User: A binder for this PIN domain-containing protein from Candidatus Kaiserbacteria faces a mostly helical site where greasy side chains lie among charged ones. How can it cover the former without stranding the latter away from water? The starting point is a 63-residue minibinder.

Target: MESSRPEIILDSNVWIALFHEEDSQHDKACKLFDEITEHILVPEYVLIEVASVLKNYKRNAEALAFVRTTLENTVTLLPAGVLAHEAGALFCERNDRLTFIDTALLVLSREYRIITFDKALAKAMASV

Starting binder: NLILIIFILYMELARALEKSGDSESDEEEEKEFFKLVKEARKSPDSSEAIRKMKELIKRVENQ

Here is the predicted structure of the unmutated complex.
Amino acid sequence: MESSRPEIILDSNVWIALFHEEDSQHDKACKLFDEITEHILVPEYVLIEVASVLKNYKRNAEALAFVRTTLENTVTLLPAGVLAHEAGALFCERNDRLTFIDTALLVLSREYRIITFDKALAKAMASV
Amino acid sequence: NLILIIFILYMELARALEKSGDSESDEEEEKEFFKLVKEARKSPDSSEAIRKMKELIKRVENQ
């Protein structure tokens, strides 16, 4: 007997859109958040990227809240060393516009459902 | 999804604390919030803890 236990990863741009109300996709992120019933996982790379981007936008309270809430209640999915090896190999092989973090998410998409607002990443995930 | 609700509510609290400008009380409100998070996670019905989290946020916003 299998039970449904879906786990979902949100790309950094989804989190950033949620916290940054001036983002053009803020309303979309809020609607998505209302609809999610899965367990949310935050990979270490996403944690680092979201916190850095929010600080760059001068959203200090949001950056602190994201980090504290994530560390309090969210499973850190993969240590950087394990994922970095596979993501690094793929990043070097692809040599395209995807960032290293996008490439790491592409690797994770083999095991997890990933939601992103980045059309290039979404297209890459659909091709695998 | 309790984790998502907690994330949203703490974000709202953090924004309210930033606008209040009273950094000395921030630590106490954050301690209260995370005490409520622990209660919500232990309970099969988290609705009362969530209600108290929302009341805490309103209290900070009204300062």
């Amino acid at each position: 007997m299998e039970s449904s236990r879906p786990e979902i990863i949100l790309d950094s741009n989804v989190w950033i859109a949620l916290f940054h109300e001036e983002d053009s996709q803020h309303d979309k992120a809020c609607k998505l958040f209302d609809e999610i019933t899965e367990h949310i996982l935050v990979p270490e790379y996403v944690l680092i990227e979201v916190a850095s981007v929010l600080k760059n936008y001068k959203r200090n309270a949001e950056a602190l809240a994201f980090v504290r809430t994530t560390l309090e209640n969210t499973v850190t999915l993969l240590p950087a060393g394990v994922l970095a090896h596979e993501a690094g190999a793929l990043f070097c092989e692809r040599n395209d516009r995807l960032t290293f973090i996008d490439t790491a998410l592409l690797v994770l998409s083999r095991e997890y459902r990933i939601i992103t607002f980045d059309k290039a990443l979404a297209k890459a995930m659909a091709s695998v | 999804n309790l984790i998502l609700i907690i994330f949203i509510l703490y974000m709202e609290l953090a924004r309210a604390l930033e606008k209040s400008g009273d950094s000395e009380s921030d630590e106490e409100e954050e301690k209260e919030f995370f005490k409520l998070v622990k209660e919500a996670r232990k309970s099969p019905d988290s609705s009362e803890a969530i209600r108290k989290m929302k009341e805490l946020i309103k209290r900070v916003e009204n300062q």

Model: That depends on how well its side chains match the site in shape and polarity. All structures and binding outcomes here are computed, not measured. The starting binder has no reliably predicted position on the target.

User: The first round changes binder Ile8 to Arg and Arg41 to Met. Does it gain or lose affinity?

Model: Neither; predicted affinity is conserved. Helix 1 gains a charge and helix 2 loses one, but the binder's placement stays uncertain. The start remains the current lead.

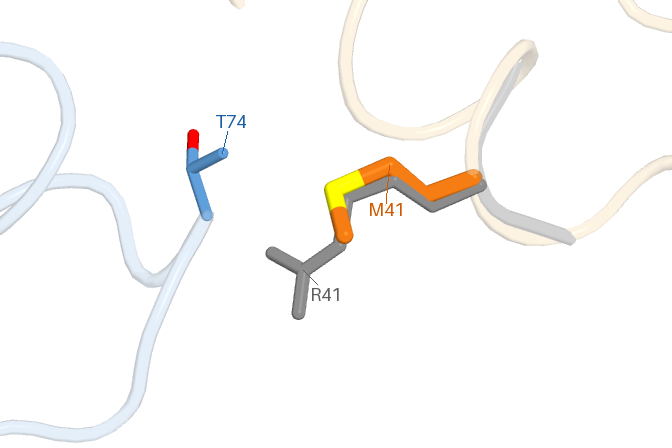
Arg41 to Met near target Thr74, with the old binder laid onto the new pose, the old side chain gray, the new orange and target residues blue. Each close-up shows one of several predicted models, with close polar atoms joined by dashes; the text goes by what most predictions agree on, which may be fewer bonds.

User: Should Leu4 to Phe bind worse than the current lead?

Model: No, it is predicted to bind about the same and is not kept. An aromatic ring here on helix 1 yields no dependable pose.

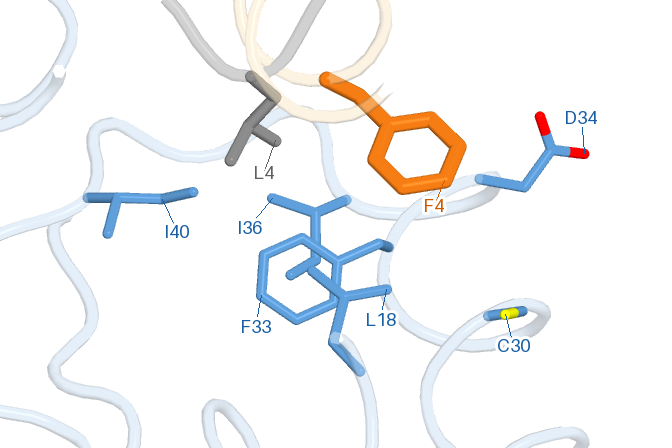
Leu4 to Phe near target Leu18, Cys30 and Phe33.

User: Is Ile3 to Val worse at binding?

Model: No, the predictions are comparable, so Ile3 stays. Shortening this helix 1 side chain leaves the docking unresolved, with no contacts to interpret.

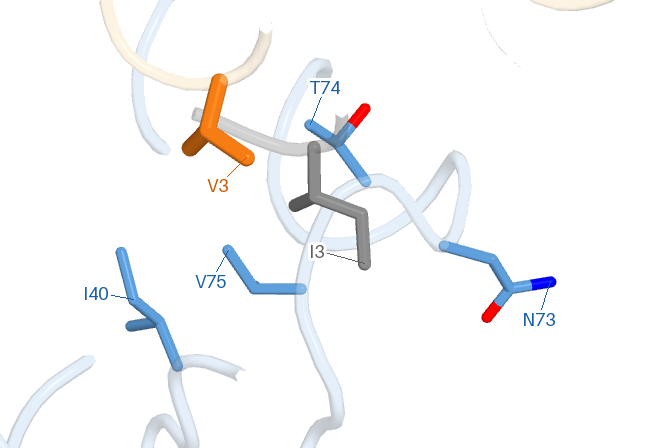
Ile3 to Val near target Ile40, Thr74 and Val75.

User: Do Leu4 to Arg and Arg41 to Gln together gain or lose affinity?

Model: They gain predicted affinity, and this design becomes the current lead. A credible pose emerges, with binder Arg4 on helix 1 resting against target Cys30. On helix 2, binder Gln41 lies against target Thr74 and hydrogen bonds to its backbone, a role that suits an amide. Either edit, or both, could be responsible.

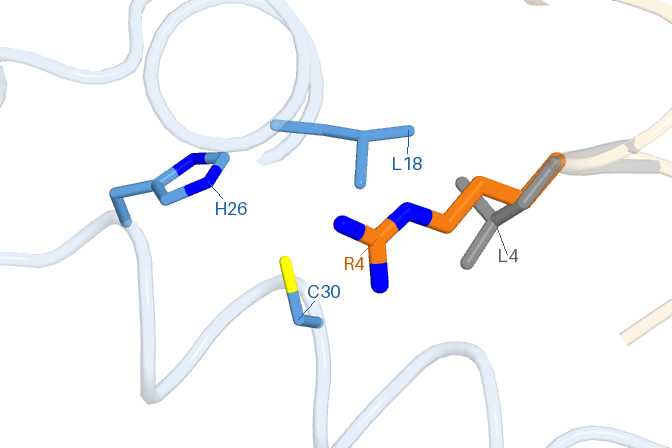
Leu4 to Arg near target Leu18, His26 and Cys30, with the old binder laid onto the new pose.

User: Should Val37 to Tyr with Gln41 to Leu bind worse?

Model: Yes, far worse in the prediction, so both are dropped. The original helix 2 residues both touch target Thr74, whereas the variant cannot be placed reliably. Leucine's side chain cannot make glutamine's hydrogen bond, and tyrosine may be too bulky, but their effects are not separated.

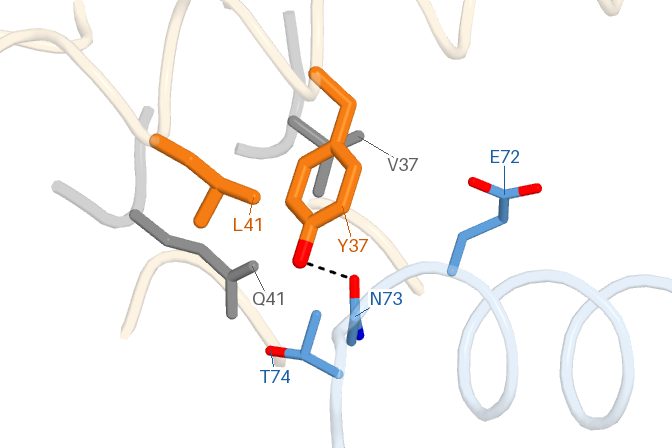
Val37 to Tyr and Gln41 to Leu near target Glu72, Asn73 and Thr74.

User: Is Tyr10 to Ala worse at binding?

Model: No, it is predicted to be better and joins the current lead. On helix 1, the tyrosine lies against target Leu64, Ala65 and Arg68, while alanine only grazes Ala65 and Thr69. Binder Phe7 shifts from target Leu18 and Ala65 to Phe66 and Val75, and binder Arg4 reaches target Leu18. Removing the ring plausibly lets the helix settle better into the hydrophobic surface.

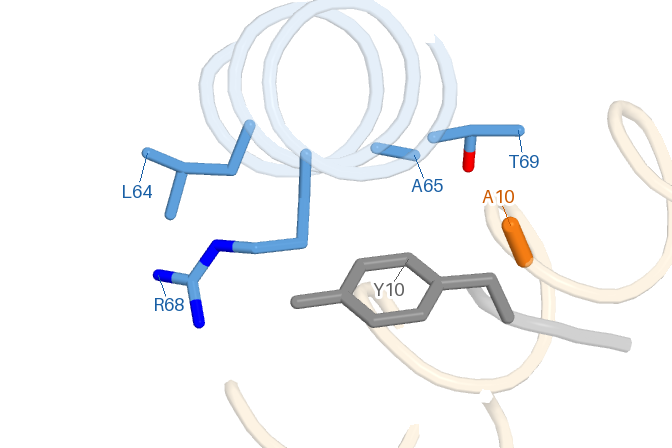
Tyr10 to Ala near target Leu64, Ala65, Arg68 and Thr69.

User: What happens to affinity with Ile3 to Ala and Met11 to Phe?

Model: Predicted affinity falls sharply, and neither helix 1 edit is kept. Binder residue 3 trades glancing contacts with target Ile40, Thr74 and Val75 for a backbone hydrogen bond to Asn73. Binder Phe11 keeps methionine's contacts with target Phe19 and Glu62 and adds His26, but binder Asn1 loses its hold on target Phe33. The larger ring may push the helix out of position.

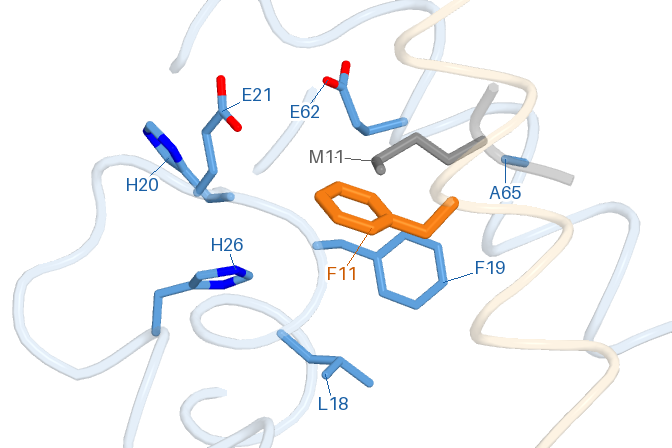
Met11 to Phe near target Phe19, His26 and Glu62.

User: Should Met11 to Val with Phe34 to Tyr bind worse?

Model: No, it is expected to bind better, and both edits enter the current lead. Binder Val11 still meets target Phe19 and Glu62 and adds Ala65. On helix 2, binder Tyr34 keeps the ring against target Arg68, Thr69 and Glu72 and adds a hydrogen bond to Thr69. Binder Val37 and Gln41 pick up contacts with target Thr74, although contacts with target Leu18 and Glu21 are lost. The compact valine and the new hydroxyl may both help.

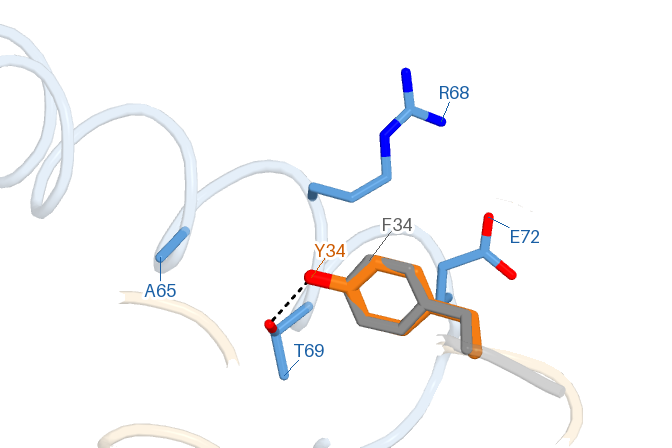
Phe34 to Tyr near target Arg68, Thr69 and Glu72.

User: Is Ala14 to Glu worse at binding?

Model: No, modelled binding is comparable, and Ala14 stays. On helix 1, glutamate keeps the contact with target Ala61, adds Leu64 and Ala65, and forms a salt bridge with Arg68. However, binder Tyr34 loses its hydrogen bond to target Thr69, which may cancel the benefit.

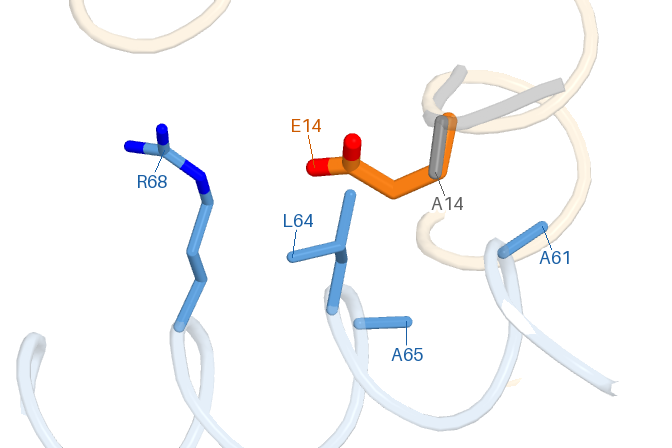
Ala14 to Glu near target Ala61, Leu64, Ala65 and Arg68.

User: Does Ala14 to Glu gain or lose affinity when paired with Arg15 to Lys?

Model: Neither; computed affinity holds, and the current lead stands. On helix 1, lysine preserves arginine's salt bridge to target Glu62, touches Ala61 and avoids the nearby positive charge of Arg59. Binder Glu14 again pairs with target Arg68, and binder Tyr34 again loses its hydrogen bond. Tidier charge pairing brings no clear advantage here.

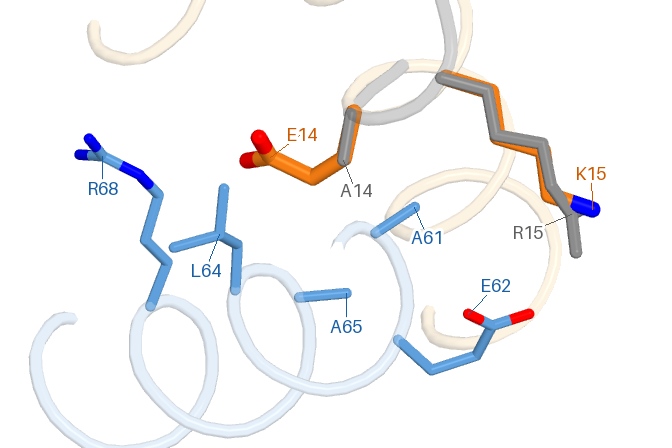
Ala14 to Glu and Arg15 to Lys near target Ala61, Glu62 and Arg68.

User: Should Glu18 to Leu with Tyr34 to Ala bind worse?

Model: Yes, predicted binding is worse, so both are discarded. On helix 1, leucine replaces a hydrogen bond to target Asn60 with packing against Asn60, Ala61 and Leu64. Binder Ala34 reaches only target Glu72, which loses its salt bridge to binder Lys38. The missing ring is a likely cost, though the leucine may contribute.

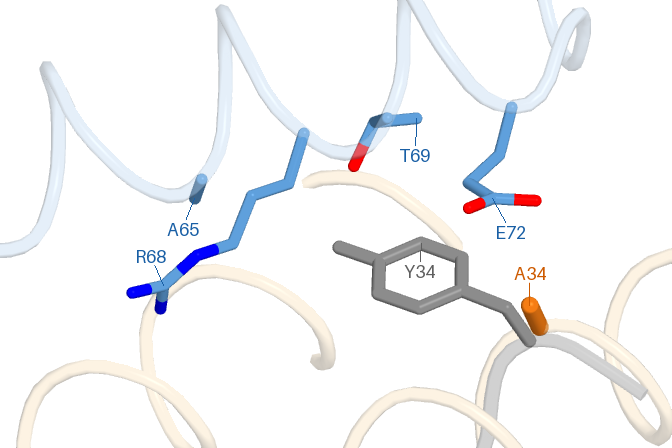
Tyr34 to Ala near target Arg68, Thr69 and Glu72.

User: Is Tyr34 to Ile with Val37 to Ala worse at binding?

Model: Yes, it is predicted to be much worse and is set aside. Isoleucine also misses target Arg68 and Thr69, and binder Lys38 again loses its salt bridge. Binder Ala37 only brushes target Thr74, so helix 2 seems to loosen at neighbouring turns.

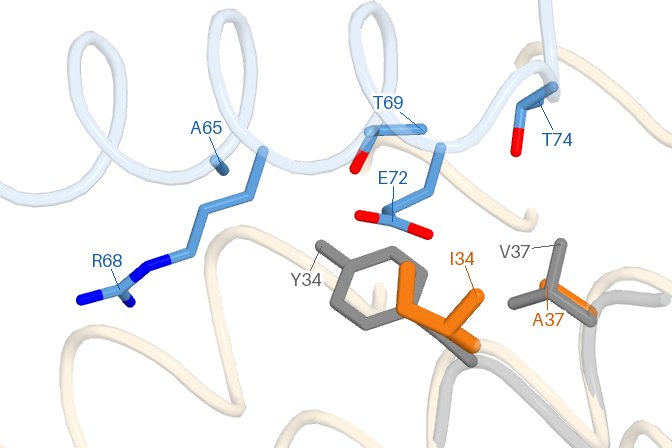
Tyr34 to Ile and Val37 to Ala near target Arg68, Thr69, Glu72 and Thr74.

User: Does Ala49 to Thr raise or lower affinity?

Model: Predicted affinity is about unchanged, and the edit is not kept. Neither side chain at this helix 3 position makes lasting contact with the target.

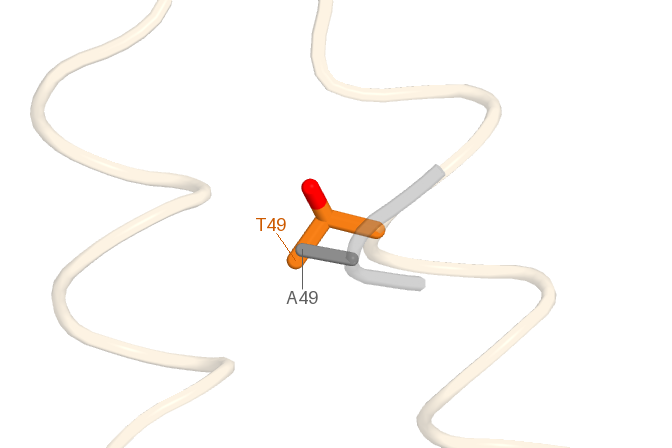
Ala49 to Thr, with no target residue close enough to draw.

User: Should Leu17 to Phe weaken binding?

Model: No, it is expected to bind about as well, and Leu17 stays. Although helix 1 meets the target, neither residue here engages it consistently.

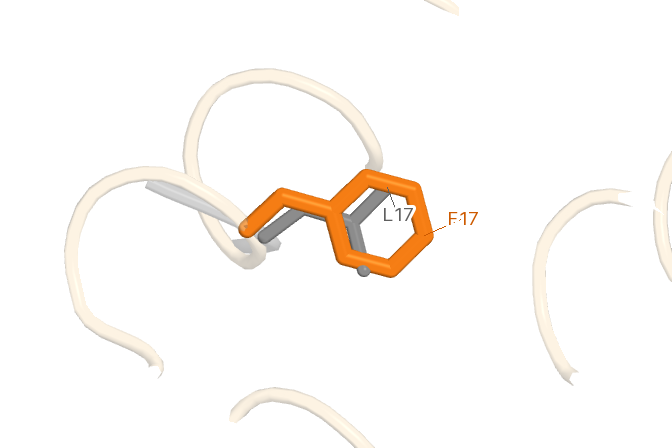
Leu17 to Phe, with no target residue within drawing range.

User: Is Lys42 to Ala worse at binding?

Model: No, the two are comparable in the prediction, so the current lead stands. This helix 2 position has no steady target partner, with or without its charge.

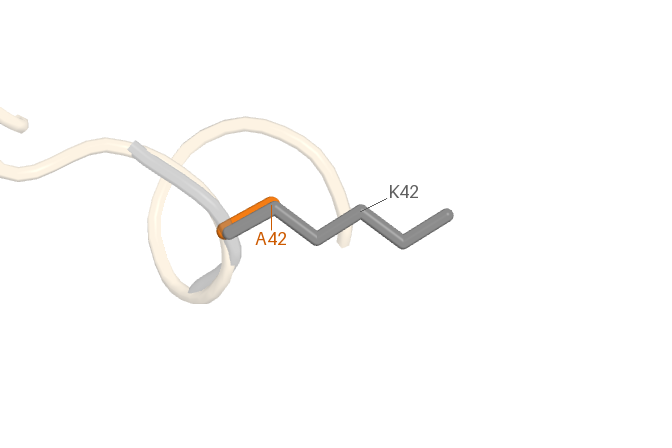
Lys42 to Ala, with no target residue near enough to show.

User: Does Val11 to Leu gain or lose affinity?

Model: It loses predicted affinity, so valine stays. Leucine still touches target Phe19 and Glu62 but trades Ala65 for Ala61, and binder Val37 comes away from target Thr74. This round isolates position 11 and suggests that a longer side chain there disturbs the fit of helix 2 as well.

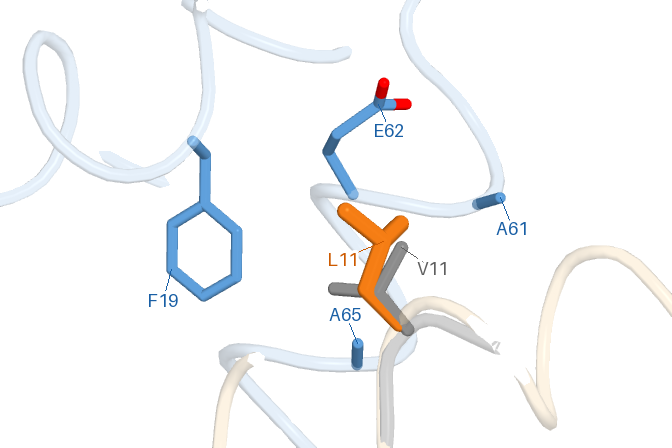
Val11 to Leu near target Phe19, Ala61, Glu62 and Ala65.

User: Should Arg4 to Ala with Ile6 to Ser bind worse?

Model: Yes, modelled binding is far worse, and neither helix 1 edit survives. Binder Arg4 lies along target Cys30 and Phe33 and forms a salt bridge with Asp34, while alanine retains only Phe33. Serine exchanges isoleucine's packing against target Thr74 for a hydrogen bond to Asn73. Despite new contacts at the binder's N-terminus, its Phe7 leaves target Val75, and its Val37 and Gln41 stop packing against target Thr74. The smaller side chains probably let the binder slip.

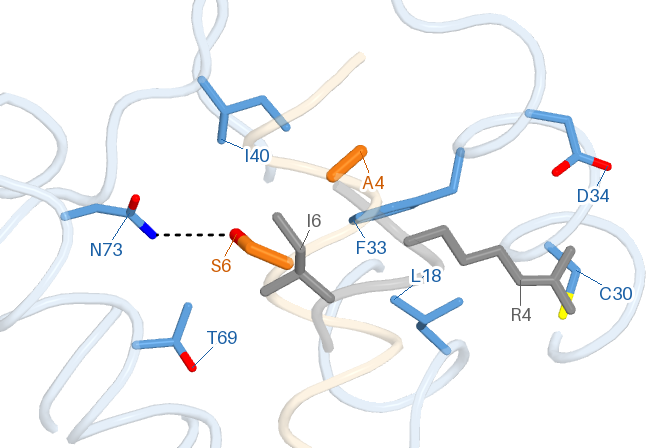
Arg4 to Ala and Ile6 to Ser near target Cys30, Phe33, Asp34 and Asn73.

User: Is Arg4 to Met with Val11 to Ile worse at binding?

Model: Yes, it is predicted to be worse and is dropped. Methionine covers target Leu18, Cys30 and Phe33 but has no charge to pair with Asp34. Isoleucine keeps valine's partners, yet binder Val37 again leaves target Thr74. The lost charge or the added bulk could explain it.

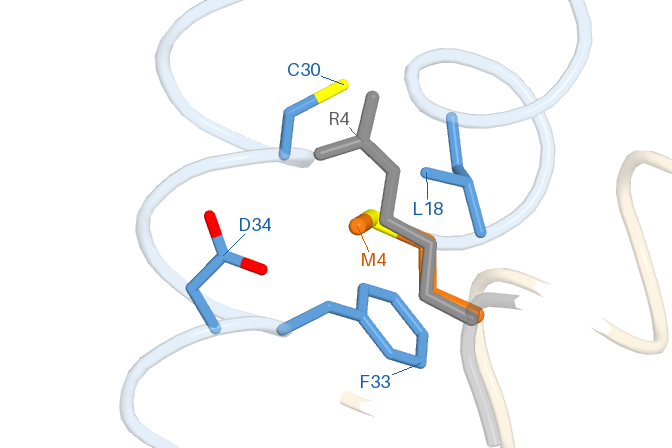
Arg4 to Met near target Leu18, Cys30, Phe33 and Asp34.

User: Do Arg4 to Leu and Gln41 to Lys gain or lose affinity?

Model: They lose computed affinity, and neither is kept. Leucine sits against target Phe33, Ile36 and Ile40, giving up Cys30 and the Asp34 salt bridge. Lysine hydrogen bonds to the backbone of target Asn73 instead of Thr74, which also loses contact with binder Val37. The new hydrophobic packing apparently does not repay these losses.

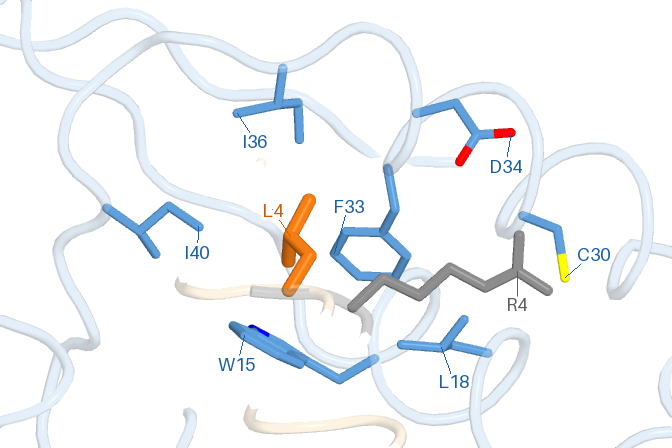
Arg4 to Leu near target Phe33, Asp34, Ile36 and Ile40.

User: Which design comes out best, and what does this target want from a binder?

Model: The best carries Leu4 to Arg, Tyr10 to Ala, Met11 to Val, Phe34 to Tyr and Arg41 to Gln. It is predicted to bind far better than the start, with a confidently modelled interface.

Final binder: NLIRIIFILAVELARALEKSGDSESDEEEEKEFYKLVKEAQKSPDSSEAIRKMKELIKRVENQ

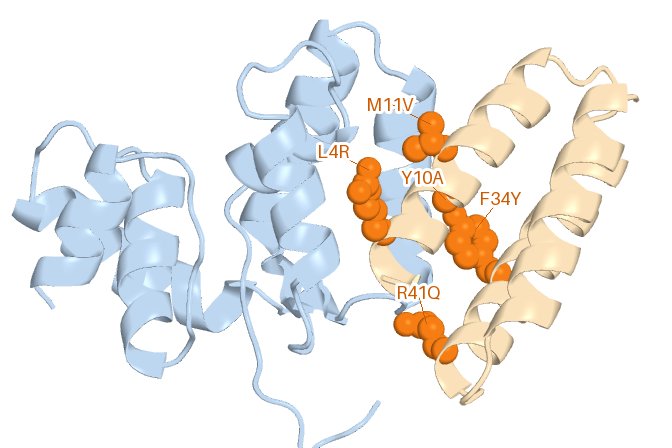
The final complex, with the target pale blue, the binder pale orange and side chains that differ from the start as orange spheres.

On helix 1, the predictions favor an aromatic anchor followed by small side chains. Binder Phe7, never itself edited, sits among target Trp15, Phe19, Phe66, Thr69 and Val75. Single edits favor alanine over tyrosine at binder position 10 and valine over leucine at 11, both facing target Ala65.

Paired edits give less certain support for the surrounding positions. They favor a long, positive residue at binder position 4 for target Asp34, and tyrosine at binder position 34 for target Arg68, Thr69 and Glu72. Around target Thr74, they favor the binder's aliphatic Ile6 and Val37 and the amide of its Gln41. At the rim, binder Arg15 and Lys38 pair with target Glu62 and Glu72, while binder Asn1 and Glu18 add hydrogen bonds.

The predictions argue against adding bulk at binder positions 10 and 11, removing the charge at 4 or the ring at 34, and loosening the grip on target Thr74. They show no clear gain from an extra salt bridge at binder position 14 or from the edits away from the interface.